Reading a nanobody interface with an ester cyclase

An arginine stands on a loop of the ester cyclase from a Gemmatimonadota bacterium, offering a positive charge and a long side chain to lean on. The site also takes in a second loop bearing proline and glycines, and a helix with methionine and leucines. Our binder is a nanobody, and numbering runs sequentially along each chain rather than by an antibody scheme. All structures and outcomes here are computed, and none has been tested experimentally.

Target: MESRDVTSLARAQVEFFNTSDWEGARASYLPDVVYDERATGRVLQGPDAIIEAMKGWKAFNSDVTGTISNIHASGDDTAVVEVTWQGTMDGPLETPGGTVPPTGKSHATHGAWVMTFEGEKLRESRNYFDMLQMLQQVGAM

Starting nanobody: DVQLVESGGGLVQPGGSLRLSCAASESNSRHGLLAWYRQGPGEQRELVAVIAADGRTGYADSVKGRFTISRDNAKNMVYLLMSNLRPEDTAVYYCNRWGGVPWGQGTQVTVSS

The nanobody meets the site with its three binding loops, CDR1 to CDR3, and part of its framework. Each variant changes only nanobody residues and is compared with the working design, the best so far.

We begin with Gly32→Gln + Tyr59→Phe + Arg97→Glu. Gly32 shares a backbone hydrogen bond with target Arg38, Tyr59 grazes target Met141, and Arg97 hydrogen-bonds to the backbone of target Gly41. Predicted binding after these changes remains comparable. Both hydrogen bonds disappear while Phe59 still grazes the methionine, suggesting that neither bond is essential. We keep the starting design.

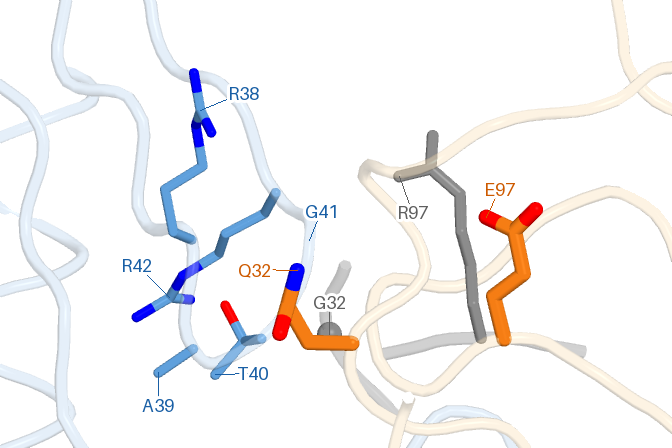
Gly32→Gln + Arg97→Glu near target Arg38 and Gly41, with old side chains gray, new ones orange and target residues blue. These views use one predicted model apiece and draw its polar contacts as dashes; some don't hold up in repeat predictions, and the text doesn't count them.

Next comes His31→Trp + Leu33→Ser + Tyr59→Glu. In CDR1, His31 rests against target Arg38 and Leu33 against target Met131 and Leu132. Introduce these changes and what you get is a predicted decline in binding. All three new residues make only glancing contact, and binder Gly32 loses its backbone bond. Serine is probably too small and polar to cover the hydrophobic helix, though its effect is not isolated.

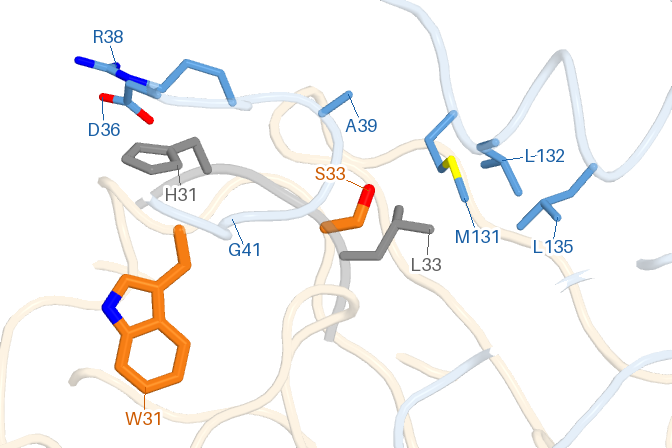
Leu33→Ser + His31→Trp near target Arg38, Met131 and Leu132.

Arg56→Glu + Tyr59→Phe alters CDR2, where Arg56 forms a salt bridge with target Asp130 and lies against target Leu132. When it comes to this pair, modelled binding gets much worse. The bridge is gone, and Glu56 only brushes the leucine. Since Phe59 was tolerated earlier, the likely cause is an acid placed near another acid.

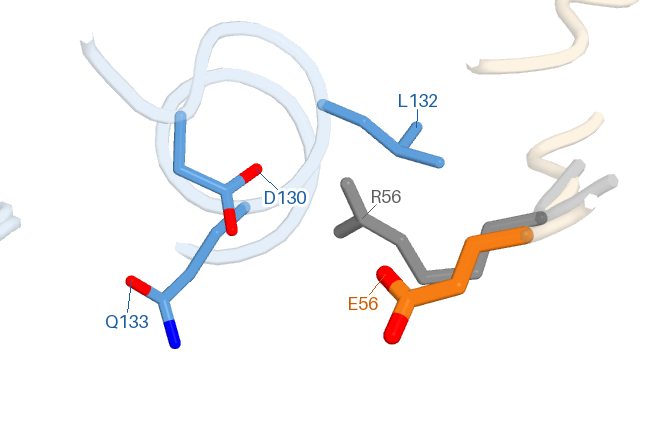
Arg56→Glu beside target Asp130, Leu132 and Gln133.

Trp98→Phe + Gly99→Tyr takes us to CDR3. Trp98 sits among target Thr40, Leu93, Thr95 and Met131, while Gly99 scarcely reaches the surface. In the presence of these changes, predicted binding appears enhanced, and this becomes the working design. Phe98 keeps those neighbours and adds target Leu135, while Tyr99 lies against target Thr40, Arg42, Thr95 and Pro96. The tyrosine plausibly fills space between the two target loops, but either change could contribute.

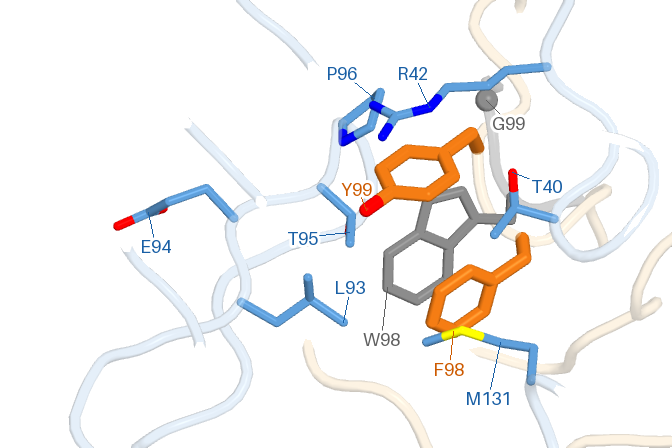
Trp98→Phe + Gly99→Tyr among target Thr40, Arg42, Thr95 and Met131.

In Asn28→Asp + His31→Asp + Thr57→Ser, Asn28 has no lasting contact, His31 leans on target Arg38, and the Thr57 backbone hydrogen-bonds to target Gln136. Introduced into this binder, the trio is a predicted improvement, and all three join the working design. Asp31 forms a salt bridge with the arginine, Ser57 keeps the backbone bond, and Asp28 stays unengaged. Binder Phe98 gains a backbone bond to target Thr40 as binder Gly32 loses its own to the arginine. Charge pairing may help, but it cannot be credited alone.

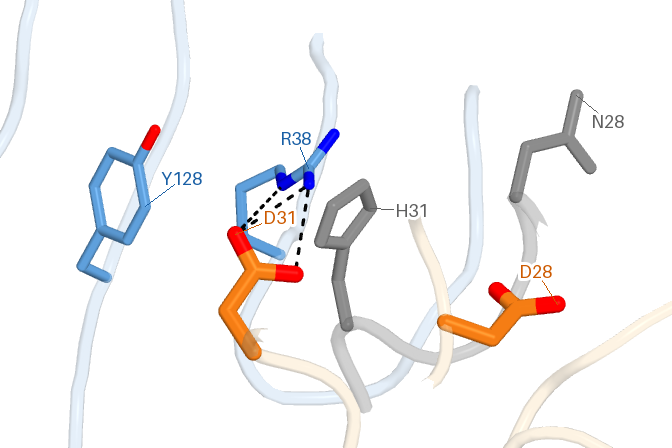
His31→Asp + Asn28→Asp with target Arg38 and Tyr128.

Tyr59→His + Gly100→Asn replaces two residues that only skim the target, the first at Met141 and the second at Thr40 and Gly41. The computed binding call is a large loss. The new side chains also touch only lightly, but binder Arg97 loses its hydrogen bond. The contacts hardly explain so large a drop; perhaps CDR3 needs the backbone freedom of glycine.

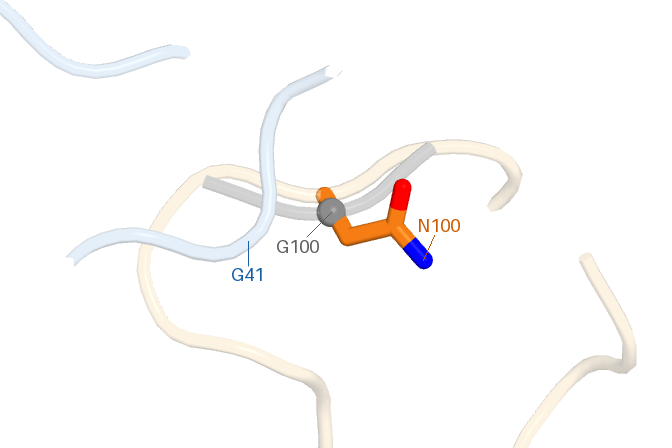
Gly100→Asn beside target Gly41.

Asp31→Phe + Arg97→Asn changes the partners of target Arg38 and Gly41, respectively. Predicted binding deteriorates sharply. Asn97 still hydrogen-bonds to the glycine backbone, but Phe31 finds no stable contact. Trading a salt bridge for an unused hydrophobic ring may be costly, as may the lost packing at position 97.

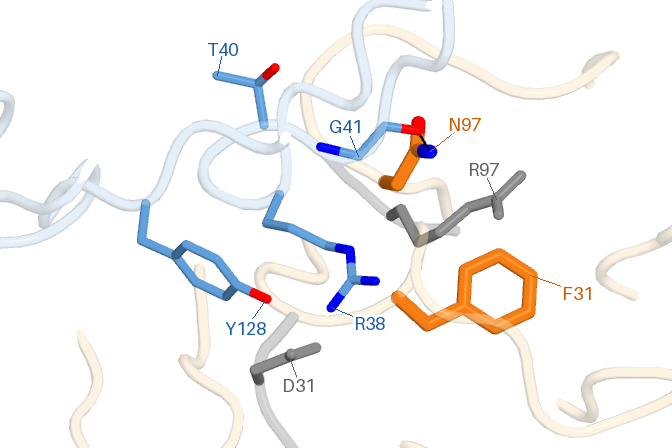
Arg97→Asn + Asp31→Phe near target Arg38, Thr40 and Gly41.

Asp31→Lys + Tyr99→Asn again changes the partner of target Arg38. Tyr99, besides spanning both target loops, now hydrogen-bonds to the backbones of target Thr40 and Glu94. Introduce this pair and you get a decline in modelled binding. Lys31 cannot form the salt bridge, and Asn99 holds target Thr40 and Arg42 but lets go of target Glu94, Thr95 and Pro96. Both like charge and shorter reach could matter.

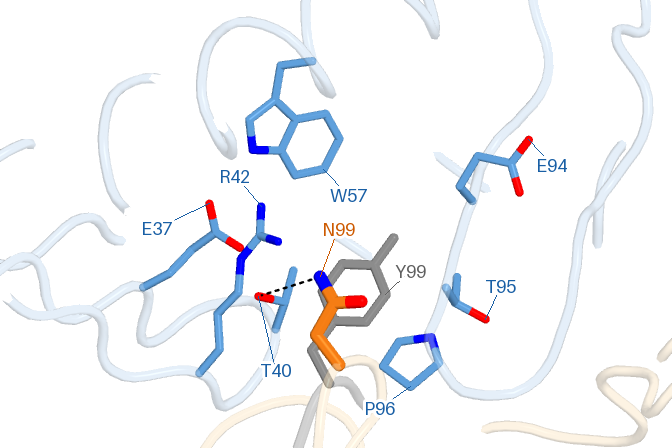
Tyr99→Asn among target Thr40, Arg42, Thr95 and Pro96.

Asp31→Gly + Ser57→Ala + Tyr99→Leu revisits those two positions and adds the partner of target Gln136. When it comes to this variant, predicted binding stays about where it was, so the working design stands. Gly31 has no lasting contact, Ala57 keeps the backbone bond, and Leu99 reaches target Thr40, Arg42 and Thr95. The salt bridge thus seems dispensable, and a sizeable hydrophobic side chain may substitute for the ring.

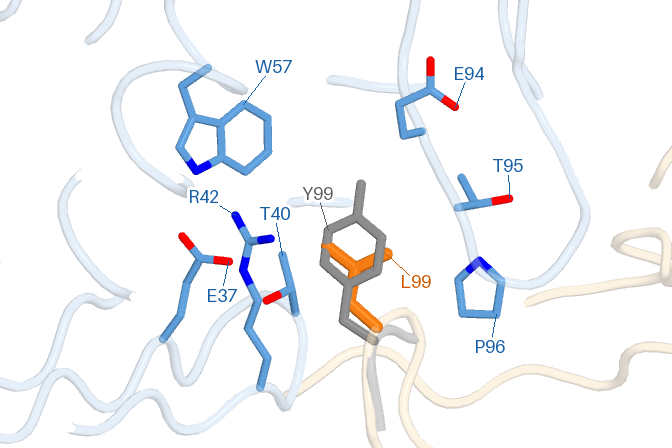
Tyr99→Leu among target Thr40, Arg42 and Thr95.

In Ser27→Glu + Ser57→Ile + Tyr99→Ser, the old serines hydrogen-bond to target Arg38 and Gln136, and the tyrosine spans the loops. With these changes present, computed binding appears diminished. Glu27 gains a salt bridge to the arginine and Ile57 keeps the backbone bond, yet Ser99 reaches only target Thr40 and Arg42. Binder Phe98 also leaves target Thr95, so lost packing probably outweighs the new charge pair.

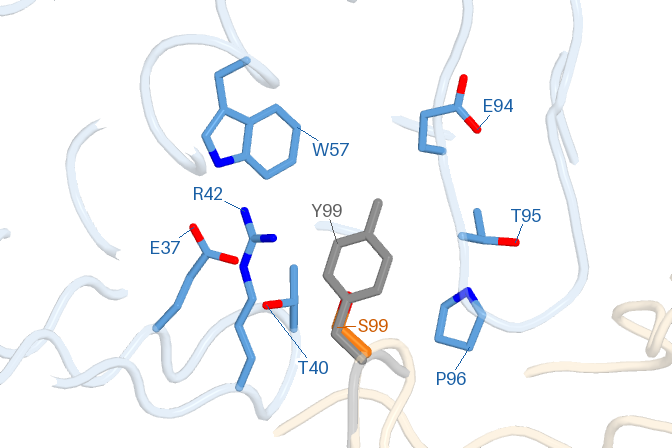
Tyr99→Ser with target Thr40, Arg42 and Thr95.

Arg30→Ser + Tyr99→Asn pairs a residue lacking stable contact with the loop-spanning tyrosine. Introduced together, they are a predicted setback for binding. Ser30 grazes target Arg38, while Asn99 adds a hydrogen bond to target Thr40 but again misses the proline-bearing loop. The extra bond apparently cannot replace that packing.

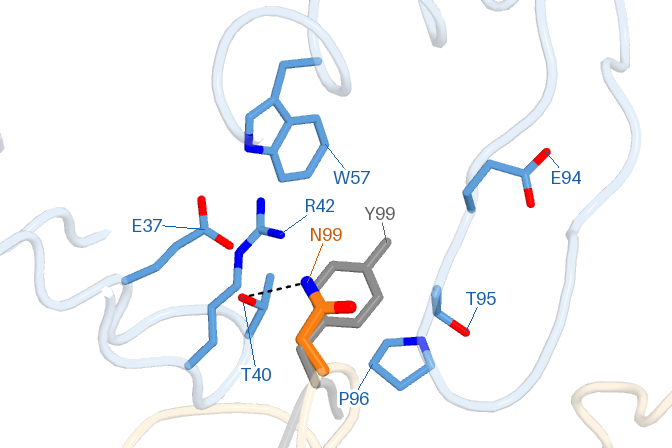
Tyr99→Asn near target Thr40, Glu94 and Pro96.

Arg56→Leu + Phe98→Leu + Tyr99→Gln replaces the partner of target Asp130 and both rings lying against target Thr40 and Thr95. The predicted binding call is a loss. Leu56 gives up the salt bridge, and Leu98 loses target Thr95 and Leu135. Gln99 retains most of the tyrosine's contacts, which points tentatively to the other two changes.

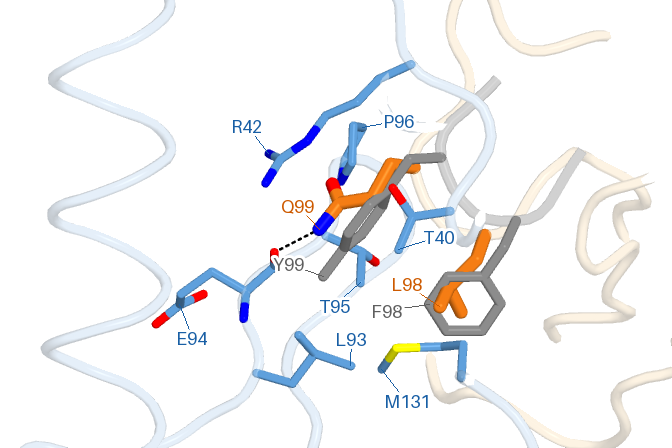
Tyr99→Gln + Phe98→Leu among target Thr40, Thr95 and Met131.

In Leu33→Val + Arg97→Tyr + Tyr99→His, the old residues meet the target's helix, its Gly41 and both its loops, respectively. Modelled binding remains comparable, and the changes are not kept. Val33 holds the helix and adds a backbone bond to target Ala39, while Tyr97 rests on the glycine without a hydrogen bond. His99 retains target Thr95, reaches target Trp57 and hydrogen-bonds to target Arg42. Enough packing seems to survive at each position.

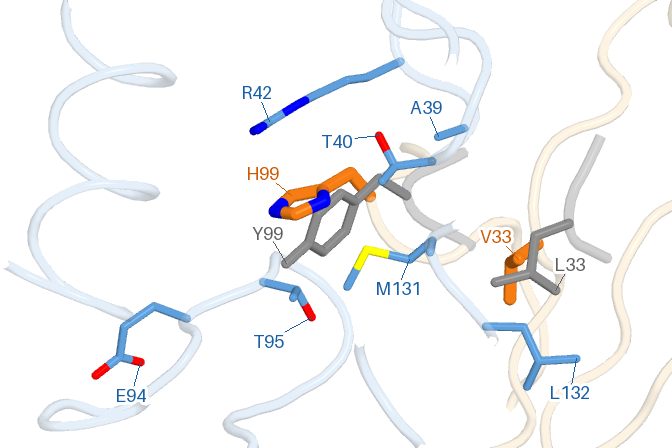
Tyr99→His + Leu33→Val near target Ala39, Arg42, Thr95 and Met131.

Gly32→Arg + Tyr99→Asp puts charges where glycine brushes target Arg38 and tyrosine links the loops. Introduce them and what you get is weaker predicted binding. Arg32 forms a salt bridge with target Asp36, and Asp99 another with target Arg42. However, Arg32 sits against the like-charged target Arg38, and Asp99 falls short of target Thr95. Those costs may outweigh both bridges.

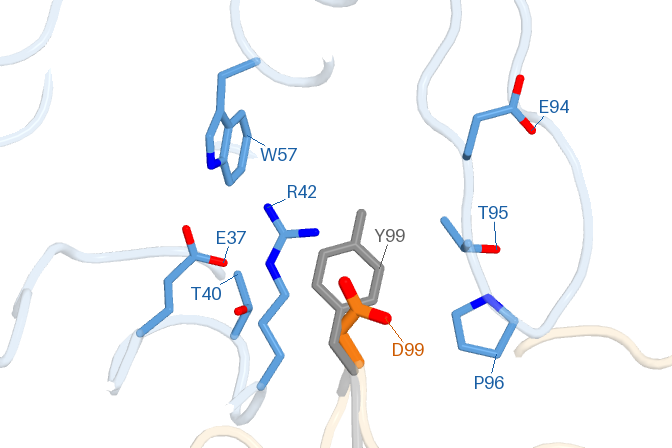
Tyr99→Asp beside target Thr40, Arg42 and Thr95.

Arg30→Ser + Asp31→Gly + Tyr99→Met replaces the unengaged arginine, the acid paired with target Arg38 and the tyrosine between the loops. As for this variant, computed binding stays about level, and the working design is retained. The salt bridge goes, but Met99 lies against target Thr40, Arg42, Leu93 and Thr95. Like leucine, methionine seems long enough to serve both loops.

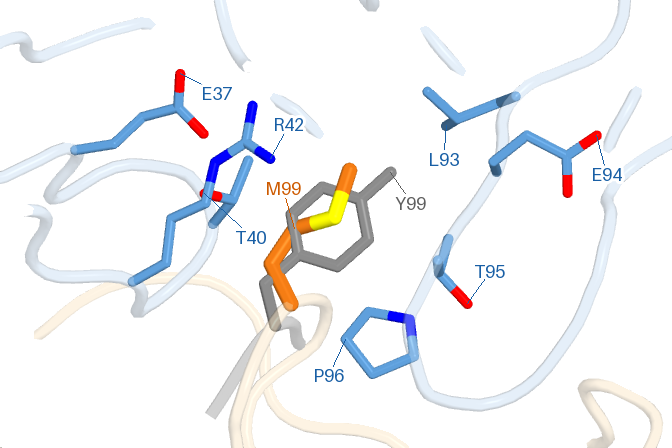
Tyr99→Met among target Thr40, Arg42, Leu93 and Thr95.

In Ser27→Gln + Tyr99→Asn + Gly100→Gln, the serine hydrogen-bonds to target Arg38, the tyrosine spans the loops and the glycine skims target Thr40 and Gly41. In the presence of these changes, predicted binding appears greatly diminished. Gln27 loses the bond, Asn99 holds only one loop, and Gln100 presses on target Gly41. The drop exceeds those of the other Asn99 variants, consistent with a need for glycine at position 100, though position 27 may contribute.

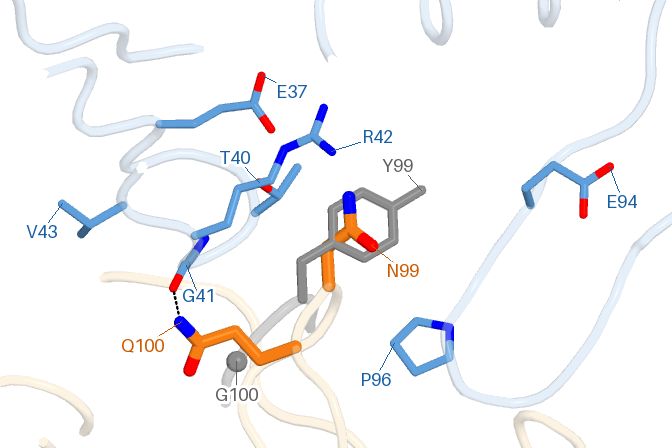
Tyr99→Asn + Gly100→Gln near target Thr40, Gly41 and Arg42.

Gly32→Glu + Tyr59→Leu + Tyr99→Thr changes the light contacts with target Arg38 and Met141, along with the link between the loops. Introduced into this binder, the set is a large predicted setback. Glu32 settles against target Gly41 and Leu59 still grazes the methionine, while neither Thr99 nor binder Phe98 holds target Thr95. Phe98 also loses its backbone bond. A loosened CDR3 is a plausible cause, but may not account for the whole drop.

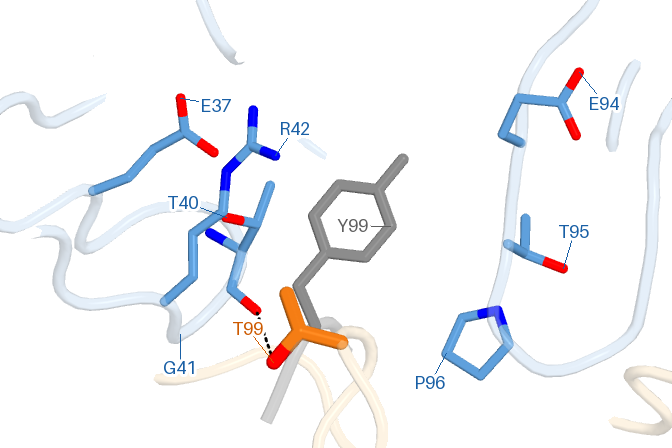
Tyr99→Thr with target Thr40, Arg42 and Thr95.

The best design overall carries Asn28→Asp + His31→Asp + Thr57→Ser + Trp98→Phe + Gly99→Tyr. It is predicted to bind far better than the start, and its interface is modelled with confidence.

Final nanobody: DVQLVESGGGLVQPGGSLRLSCAASESDSRDGLLAWYRQGPGEQRELVAVIAADGRSGYADSVKGRFTISRDNAKNMVYLLMSNLRPEDTAVYYCNRFYGVPWGQGTQVTVSS

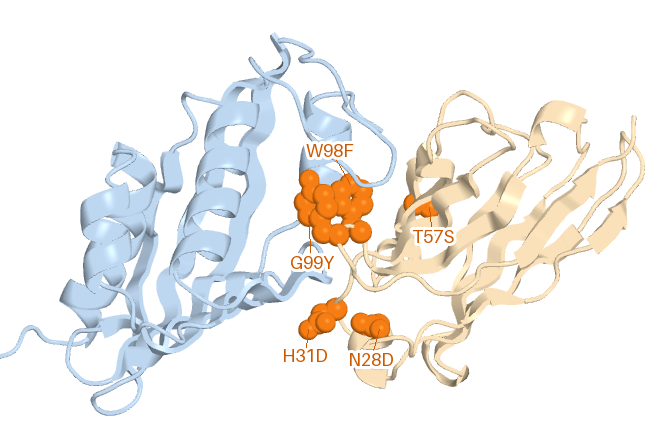
The final complex, with the target pale blue, the binder pale orange and side chains that differ from the start as orange spheres.

The predictions favor a CDR3 that ties the site together, with Phe98 reaching the helix and Tyr99 spanning from target Thr40 to Thr95. Leucine, methionine and histidine appear tolerated at position 99, whereas every variant with the short polar asparagine, serine, aspartate or threonine there fares worse. They also favor Arg56 opposite target Asp130 and a hydrophobic residue at position 33 against target Met131 and Leu132. Around these, binder Tyr37 and Trp103 cover target Pro96, and binder Leu47 and Val50 cover target Met141.

Near target Arg38, the predictions favor Ser27 and Asp31, with glycine an acceptable substitute at 31, while position 57 bonds through its backbone with each side chain tried. Because changes come in groups, the cautions are inferences: avoid an acid at 56, a large aromatic or lysine at 31, and replacing Gly100, and do not trade packing across the two target loops for an extra salt bridge.